# Substitutions in a minibinder against a TraR/DksA zinc finger protein

The target was a TraR/DksA C4-type zinc finger protein from Gammaproteobacteria.

Target sequence: MPFQEYKRRLIQRKMELERQQVSLQQDLSKEHSHDFAEQAQERENDDVLTSLKHHAEAELAEINQALLRMEQGVYAQCTRCGAKINPARLEALPATAFCVNCSH

Starting binder: GLEEVERLVRELAEEARRAGAASLAVILESPRRGRTVIVVVHIMDVRGRLEIYLMYEIDGEQEVLEFDEVEDALRAVREAYRRIQ

The two are predicted to dock like this:
Amino acid sequence: MPFQEYKRRLIQRKMELERQQVSLQQDLSKEHSHDFAEQAQERENDDVLTSLKHHAEAELAEINQALLRMEQGVYAQCTRCGAKINPARLEALPATAFCVNCSH
Amino acid sequence: GLEEVERLVRELAEEARRAGAASLAVILESPRRGRTVIVVVHIMDVRGRLEIYLMYEIDGEQEVLEFDEVEDALRAVREAYRRIQ
């Protein structure tokens, strides 16, 4: 069943992103407790960690929306034009909501 | 600690029933060993039944497990925590 395989891949990716987020939060917490010299690096590291969290959150949202479309029975349907999304495209990009013509 | 994670996972299941899905990521630390286990839980309510995905990581090794009952998932979390004691 291709939907079940794509669902499992999406859930595993989601869990890995969430693992990365909590690991980054722990790393940030540890850096605050170590050294005054690292406070300047700490602010610079905070900027890097904040950017990584926003990237992961956007991908999480896309995955959550793809899982919702699976529950609704419209996983392979482009949300912009209603056309069937090419199976090869779903294999490469399981979270995509758009056919190739509607993807910008 | 472990008791708080268990409470959060049970609350997560209630949230999944209301919203269709919910997820949680936490780090459990061993007070004696300084070791940790990373725990990620994803719960979906599919037509009134729960699908529970649990991932935990100890020493860079991940395991992904599936359950349909919250208490079975919690037993796996407790066992993972026991392994780092």
């Amino acid at each position: 069943m291709p939907f079940q395989e794509y669902k499992r891949r999406l859930i595993q990716r989601k869990m890995e992103l969430e693992r990365q987020q909590v690991s980054l939060q722990q790393d940030l917490s540890k850096e605050h407790s170590h050294d005054f010299a690292e406070q300047a690096q700490e602010r610079e590291n905070d900027d890097v960690l904040t950017s990584l969290k926003h990237h992961a959150e956007a991908e999480l949202a896309e995955i959550n929306q793809a899982l919702l479309r699976m529950e609704q029975g419209v996983y392979a349907q482009c949300t912009r034009c209603g056309a069937k999304i090419n199976p090869a495209r779903l294999e490469a990009l399981p979270a995509t909501a758009f056919c190739v013509n509607c993807s910008h | 600690g472990l008791e708080e994670v268990e409470r959060l996972v049970r609350e997560l299941a209630e949230e999944a029933r209301r919203a269709g899905a919910a997820s949680l990521a936490v780090i459990l630390e061993s007070p004696r060993r300084g070791r940790t286990v990373i725990v990620v839980v994803h719960i979906m309510d599919v037509r009134g039944r729960l699908e529970i995905y649990l991932m935990y990581e100890i020493d860079g090794e991940q395991e992904v497990l599936e359950f349909d009952e919250v208490e079975d998932a919690l037993r796996a979390v407790r066992e993972a925590y026991r392994r780092i004691q």

All structures here were modeled, and every binding outcome is a prediction from the modeled interface rather than a measurement.

1. The first substitution was I38E, on the binder's second strand, where isoleucine lay against the target's Arg19. Predicted affinity decreased sharply from that of the starting design, which remained the running best. The variant could not be placed reliably on the target. Glutamate might seem a natural partner for arginine, but this site probably depended on nonpolar contact with the arginine's hydrocarbon stem.

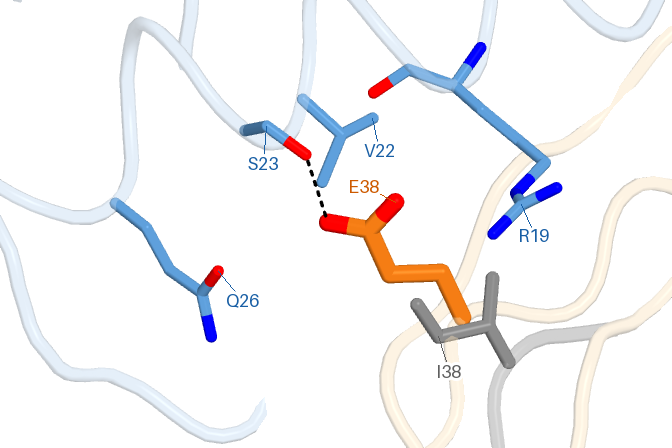
I38E near the target's Arg19, Val22, Ser23 and Gln26, with the old side chain gray, the new one orange and target residues blue. These views use one predicted model apiece and draw its polar contacts as dashes; the text follows the consensus of the predictions, so the two can differ.

2. I27P/Y53I/E57V changed three contacts. Ile27 had touched the target's Val22 and Gln26, Tyr53 had covered its Ile11 and Met15, and Glu57 had formed a salt bridge with its Arg19. The variant was predicted to bind more weakly and was dropped. Its binding geometry was uncertain. Proline may have distorted the first strand, though the lost ring or charge could also have mattered.

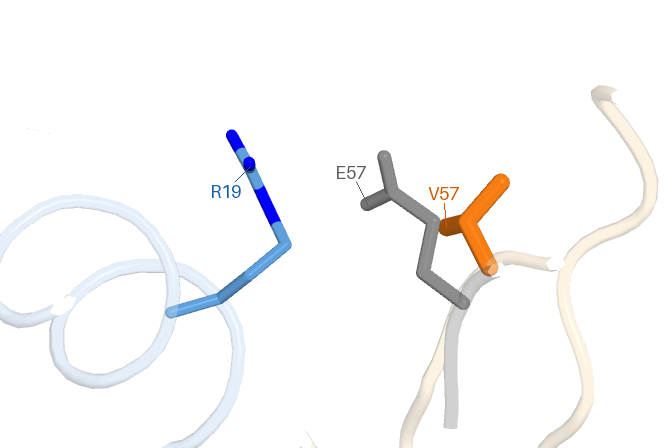
E57V beside the target's Arg19, with the variant overlaid on the earlier pose.

3. V26F enlarged a first-strand residue that only grazed the target's Val22. The substitution was predicted to be neutral and was not kept. Phenylalanine made the same marginal contact, suggesting that extra bulk here added little to the binding face.

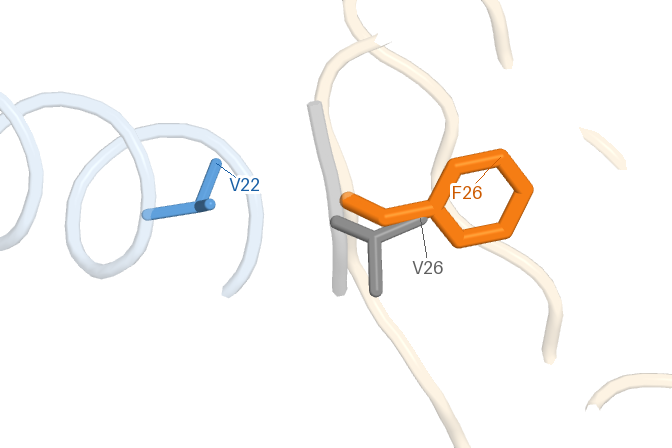
V26F and the target's Val22.

4. In A21S/H42Y/M44F, Ala21 had no stable target contact, while Met44 rested on the target's Lys7. His42 sat against the target's Ile11, Lys14 and Met15 and hydrogen-bonded to that lysine. Together the substitutions were expected to reduce affinity, so the starting design stayed. Ser21 remained unengaged, Tyr42 reproduced the histidine's contacts, and Phe44 leaned on the target's Ile11 instead of Lys7. That switch may have been costly, but this step did not separate the three effects.

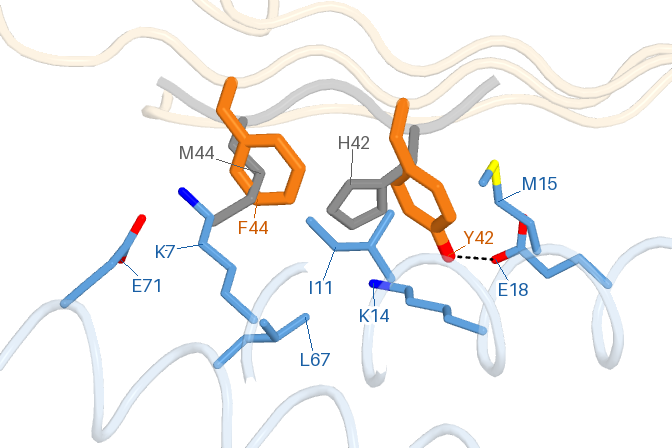
H42Y/M44F among the target's Lys7, Ile11, Lys14 and Met15.

5. M44Q replaced the methionine lying against the target's Lys7 with a polar side chain of similar size. Predicted affinity increased, and the variant became the running best. Gln44 hydrogen-bonded to the target's Glu71, and the binder's Met55 gained contact with the target's Glu16. An amide, able to donate and accept hydrogen bonds, plausibly suited these charged surroundings better than methionine did.

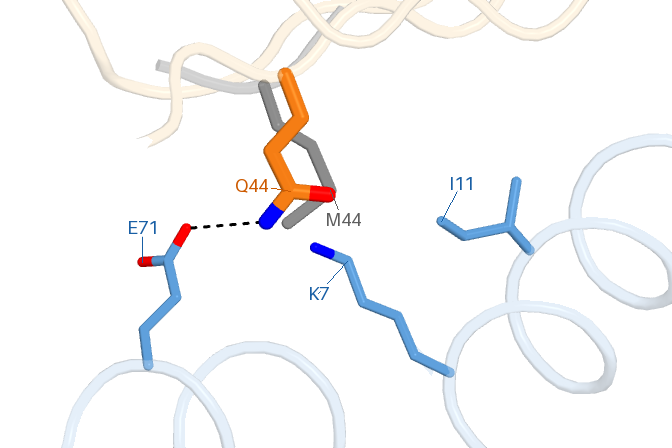
M44Q with the target's Lys7, Ile11 and Glu71.

6. S23R altered a first-strand serine that hydrogen-bonded to the target's Glu18. It was predicted to be strongly deleterious and was discarded. Arg23 formed a salt bridge with that glutamate but also approached the target's positively charged Lys14, and the binder's Ala25 lost its own contact with the glutamate. Repulsion and crowding probably outweighed the new ion pair.

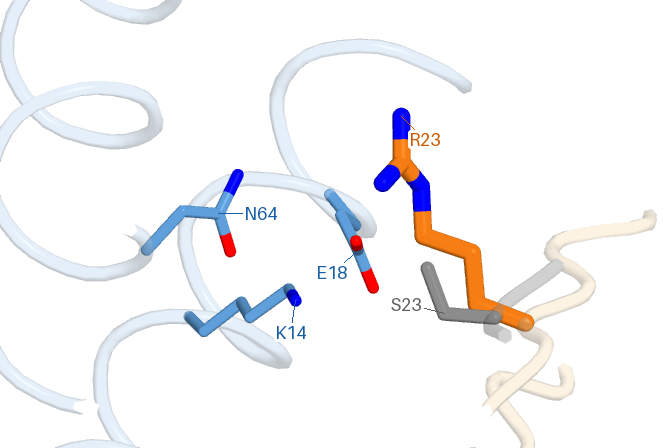
S23R with the target's Lys14, Glu18 and Asn64.

7. E29M exchanged the glutamate that hydrogen-bonded to the target's Gln26 for methionine. Predicted affinity was essentially unchanged, and the running best kept Glu29. Met29 found no lasting partner, and the binder's Met55 moved off the target's Glu16. Neither lost contact appeared to be worth much, perhaps because water could readily replace them.

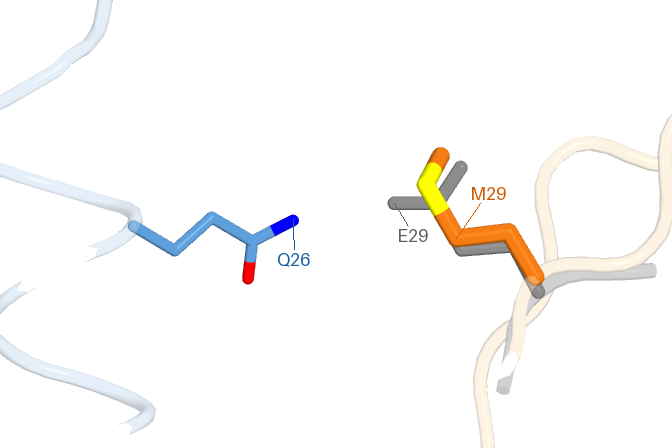
E29M near the target's Gln26.

8. I38P put proline into the second strand, in place of the isoleucine resting on the target's Arg19. This variant was predicted to bind far more weakly and was set aside. No dependable bound arrangement emerged. Proline lacks the backbone NH used in strand pairing, so it may have disturbed the sheet, although the similar result with glutamate suggested that losing isoleucine was itself costly.

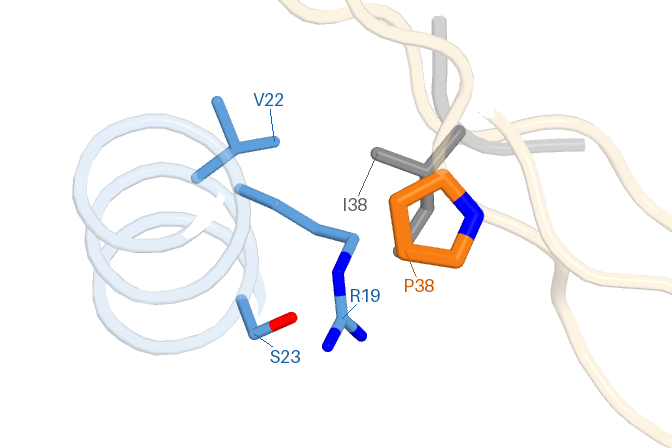
I38P with the target's Arg19, Val22 and Ser23.

9. E29R/E57D/Q62I involved three polar links to the target: Glu29's hydrogen bond to Gln26, Glu57's salt bridge and packing with Arg19, and Gln62's hydrogen bond to Glu16. The combination was predicted to be neutral and was not carried forward. The binder shifted, with Arg29 just brushing the target's Gln26 and Asp35. Asp57 preserved the salt bridge and Ile62 settled against the same arginine, which may have offset the lost hydrogen bonds.

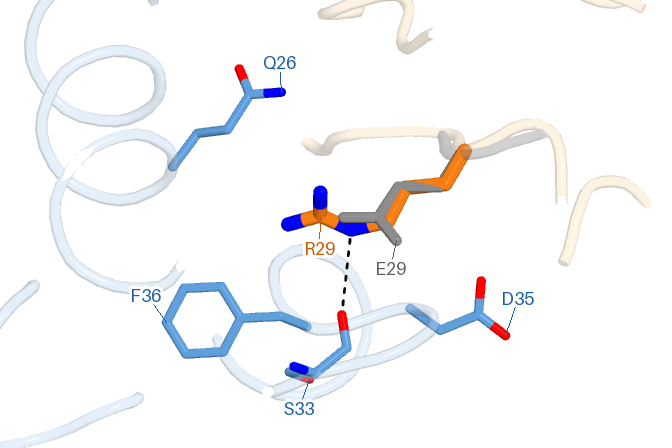
E29R near the target's Gln26, Ser33, Asp35 and Phe36, with the old binder overlaid on the new pose.

10. H42Y changed a histidine that, in the running best, contacted the target's Ile11 and Met15. The substitution was expected to enhance affinity and was retained alongside M44Q. Tyr42 reached the target's Lys14 as well as those two residues, and the binder's Gln44 gained a hydrogen bond to the target's Lys7. The larger ring probably covered this stretch of helix more fully. In hindsight, the loss in step 4 more likely came from the accompanying substitutions or from how they combined with tyrosine.

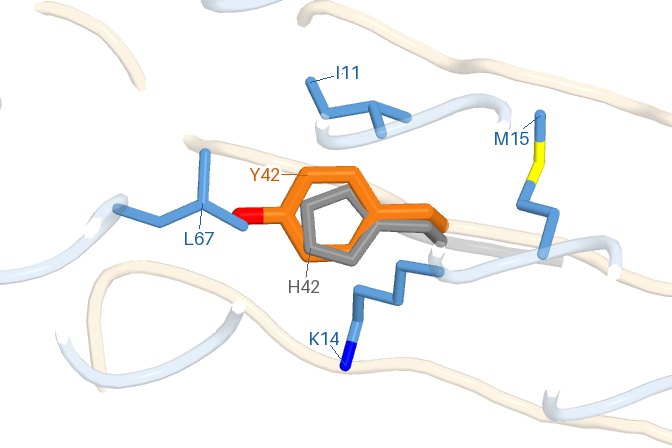
H42Y with the target's Ile11, Lys14, Met15 and Leu67.

11. S23V/A25H/I27Y enlarged three residues along the first strand. Ser23 had hydrogen-bonded to the target's Glu18, Ala25 had fitted against its Glu18 and Val22, and Ile27 had met its Val22 and Gln26. A large decrease in predicted affinity left the running best as it was. The variant had no trustworthy placement, so the cause was uncertain, but bulkier side chains may have held the strand away from the target helix.

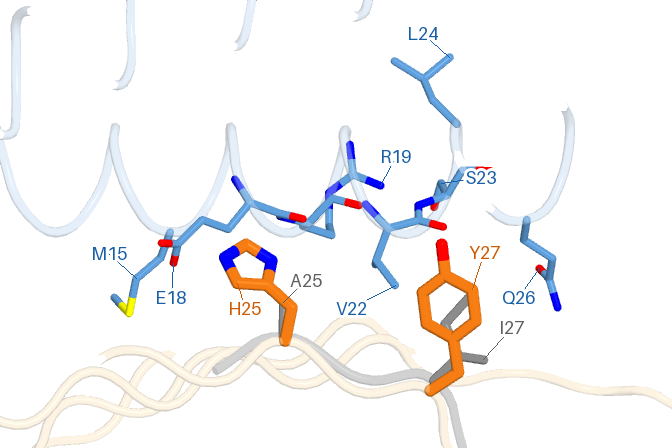
A25H/I27Y overlaid on the earlier pose, near the target's Glu18, Arg19, Val22 and Gln26.

12. Y42H/A73V/A80L replaced the tyrosine spanning the target's Ile11, Lys14 and Met15, along with two alanines in the binder's second helix that lacked persistent target contacts. The set was predicted to be deleterious and was rejected. His42 no longer reached the target's Lys14, and hydrogen bonds to its Lys7 and Gln26 disappeared, although the binder's Ile38 gained packing. Undoing step 10 could account for the loss, but the helix substitutions were not tested alone.

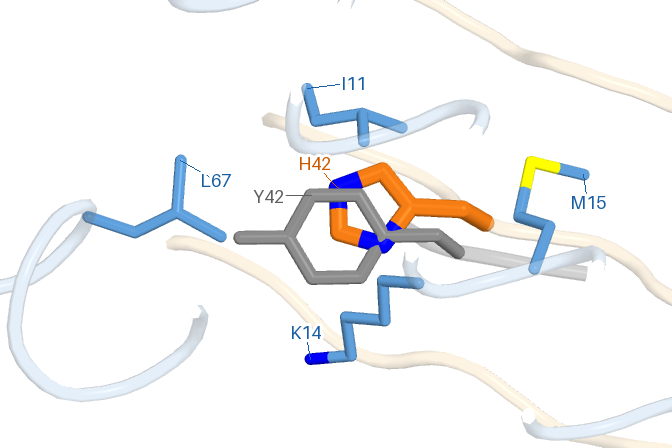
Y42H with the target's Ile11, Lys14, Met15 and Leu67.

13. A19E added a negative charge to the binder's first helix, at an alanine with no regular partner on the target. Affinity was expected to stay about the same, and alanine was kept. Glu19 did not engage the target either. The binder shifted and its Glu66 stopped packing against the target's Arg8, apparently at little cost.

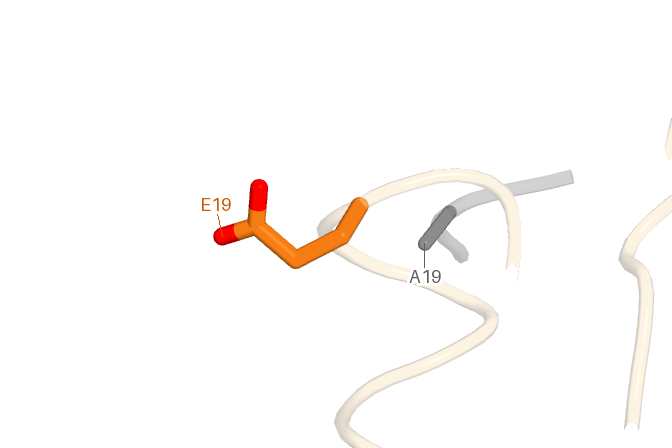
A19E, with no target residue close enough to draw.

14. A21S/T36K/L65F altered the first, second and fourth strands, at residues that made no consistent contact with the target. The variant was predicted to bind more tightly, and all three substitutions entered the running best. Lys36 formed a hydrogen bond with the target's Gln26, while Ser21 and Phe65 stayed unengaged and the binder's Glu66 lost packing against the target's Arg8. Lysine's longer reach offered the simplest explanation, though indirect effects of the other two could not be excluded.

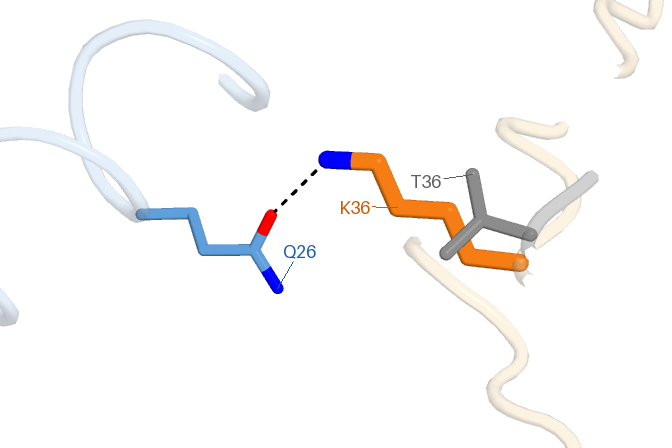
T36K beside the target's Gln26.

15. Y42M swapped the ring lying across the target's Ile11, Lys14 and Met15 for a flexible nonpolar chain. Predicted affinity decreased steeply, so tyrosine stayed. Met42 held the first two contacts but lost the third, while the binder's Val40 gained one with the target's Glu18. Hydrophobicity alone seemed insufficient at a site that probably favored a broad, flat ring.

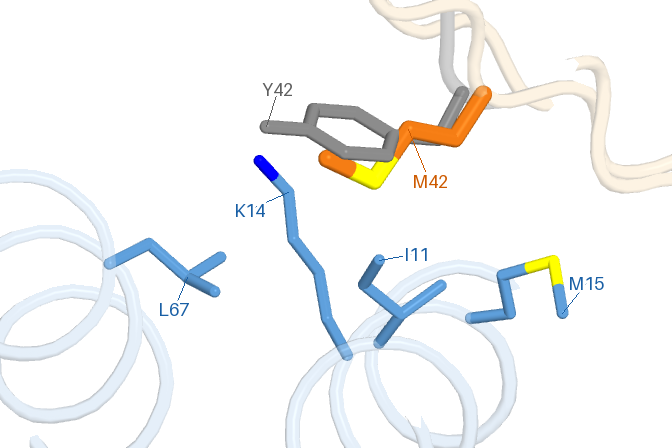
Y42M with the target's Ile11, Lys14, Met15 and Leu67.

16. E29R/Y42E/E57I changed that same tyrosine and two glutamates: Glu29, hydrogen-bonded to the target's Gln26, and Glu57, paired with its Arg19. The result was predicted to bind more weakly and was not adopted. Glu42 kept the tyrosine's packing partners and formed a salt bridge with the target's Lys14, but sat near its negatively charged Glu18. Ile57 touched the arginine without an ion pair, Arg29 only skimmed the glutamine, and hydrogen bonds to the target's Lys7 and Glu16 were lost. As in step 6, a new charge met both attraction and repulsion, though here any of the substitutions could have contributed.

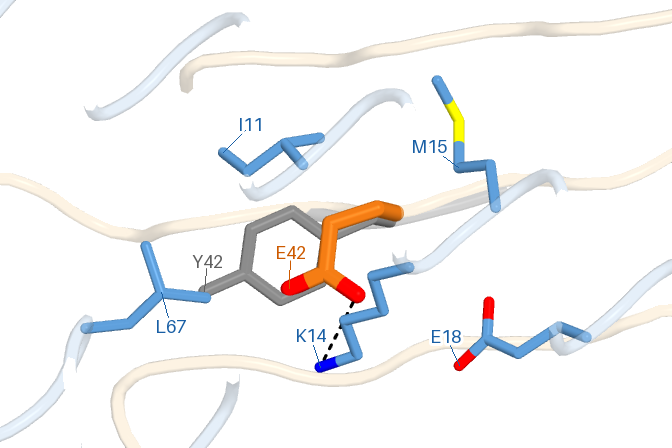
Y42E among the target's Ile11, Lys14, Met15 and Glu18.

17. K36Y/Y53F/E57L made three side chains less polar. Lys36 had hydrogen-bonded to the target's Gln26, Tyr53 had lain on its Ile11 and Met15, and Glu57 had paired with its Arg19. These substitutions were expected to reduce affinity, and the running best stood. Phe53 preserved the ring's contacts, but Tyr36 disengaged and Leu57 offered only packing. The binder's Glu29 also lost its bond to the target's Gln26, so the missing polar links were a plausible cause.

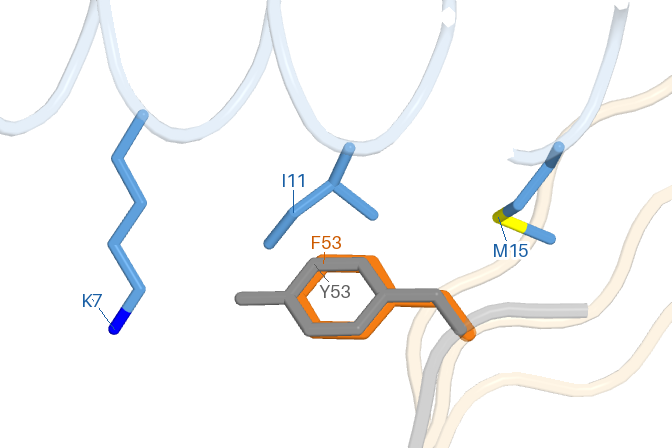
Y53F with the target's Lys7, Ile11 and Met15.

18. K36L/V40P/A73L replaced the lysine bonded to the target's Gln26, the central valine touching its Met15 and Arg19, and an alanine outside the interface. The combination was predicted to be highly deleterious and was abandoned. Leu36, Pro40 and Leu73 all lacked stable target contacts. The binder moved, picking up other interactions but pulling Ile38 off the target's Arg19 and Tyr42 off its Ile11 and Lys14. A proline in mid-strand was the likeliest cause, though it was not isolated.

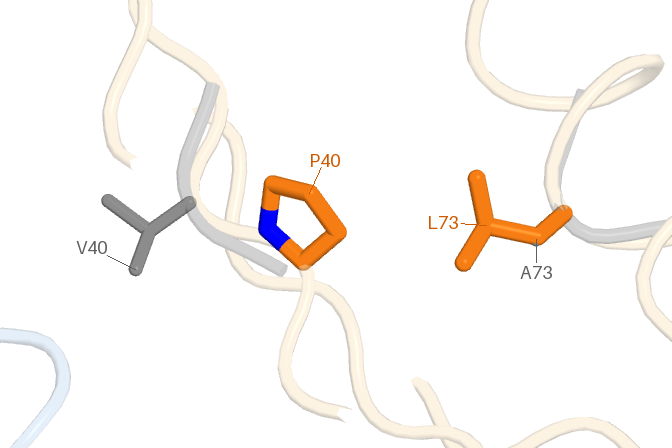
V40P/A73L with the old binder overlaid on the new pose and no target residue near enough to draw.

19. A25K put a long, charged side chain where alanine nestled against the target's Glu18 and Val22. Predicted affinity decreased, and alanine was retained. Lys25 kept both contacts and added a hydrogen bond to the target's Gln21. However, the binder's Ser23 switched from the target's Glu18 to its Lys14, and the binder's Glu29 let go of the target's Gln26. Accommodating lysine probably cost more along the strand than its new bond returned.

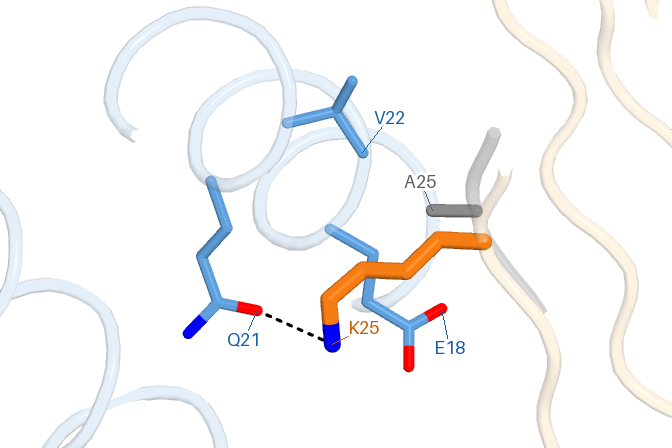
A25K with the target's Glu18, Gln21 and Val22.

The best design overall came from step 14 and carried A21S/T36K/H42Y/M44Q/L65F. It was predicted to bind much more tightly than the starting design, with a confidently modeled interface.

Final binder: GLEEVERLVRELAEEARRAGSASLAVILESPRRGRKVIVVVYIQDVRGRLEIYLMYEIDGEQEVFEFDEVEDALRAVREAYRRIQ

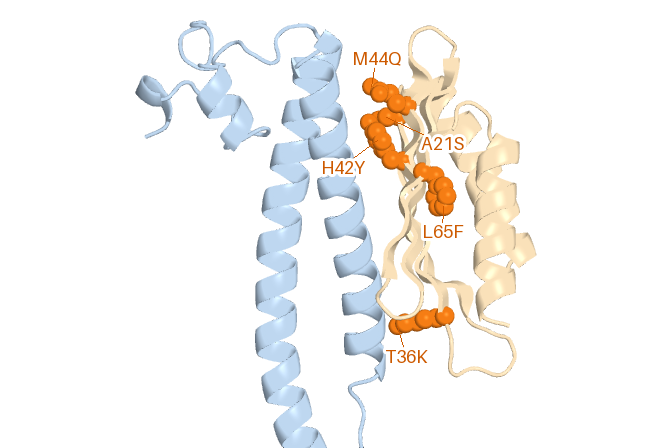
The final complex, with the target pale blue, the binder pale orange and side chains that differ from the start as orange spheres.

For this target, the predictions favored an intact sheet with a largely nonpolar center laid against the target helix. The binder's Tyr42 and Tyr53 covered the target's Ile11 and Met15, Val40 and Met55 spanned its Met15 and Arg19, and Ile38 rested on that arginine. Single substitutions supported tyrosine over histidine or methionine at position 42, and isoleucine over glutamate or proline at 38. Facing the target's Glu18 and Val22, the small Ser23 and Ala25 were preferred to long, basic residues.

Around that center, the predictions favored polar side chains: glutamine at binder position 44 near the target's Lys7 and, on less direct evidence, lysine at 36 reaching its Gln26 and an acidic residue at 57 paired with its Arg19. The binder's Glu51 and Glu66 formed salt bridges with the target's Lys7 and Arg8 but were never varied, while Glu29 appeared replaceable. The modeled outcomes argued against proline in the contacting strands, extra bulk at binder positions 23 and 25, and new charges close to both Lys14 and Glu18 of the target, where pairing with one risked repelling the other.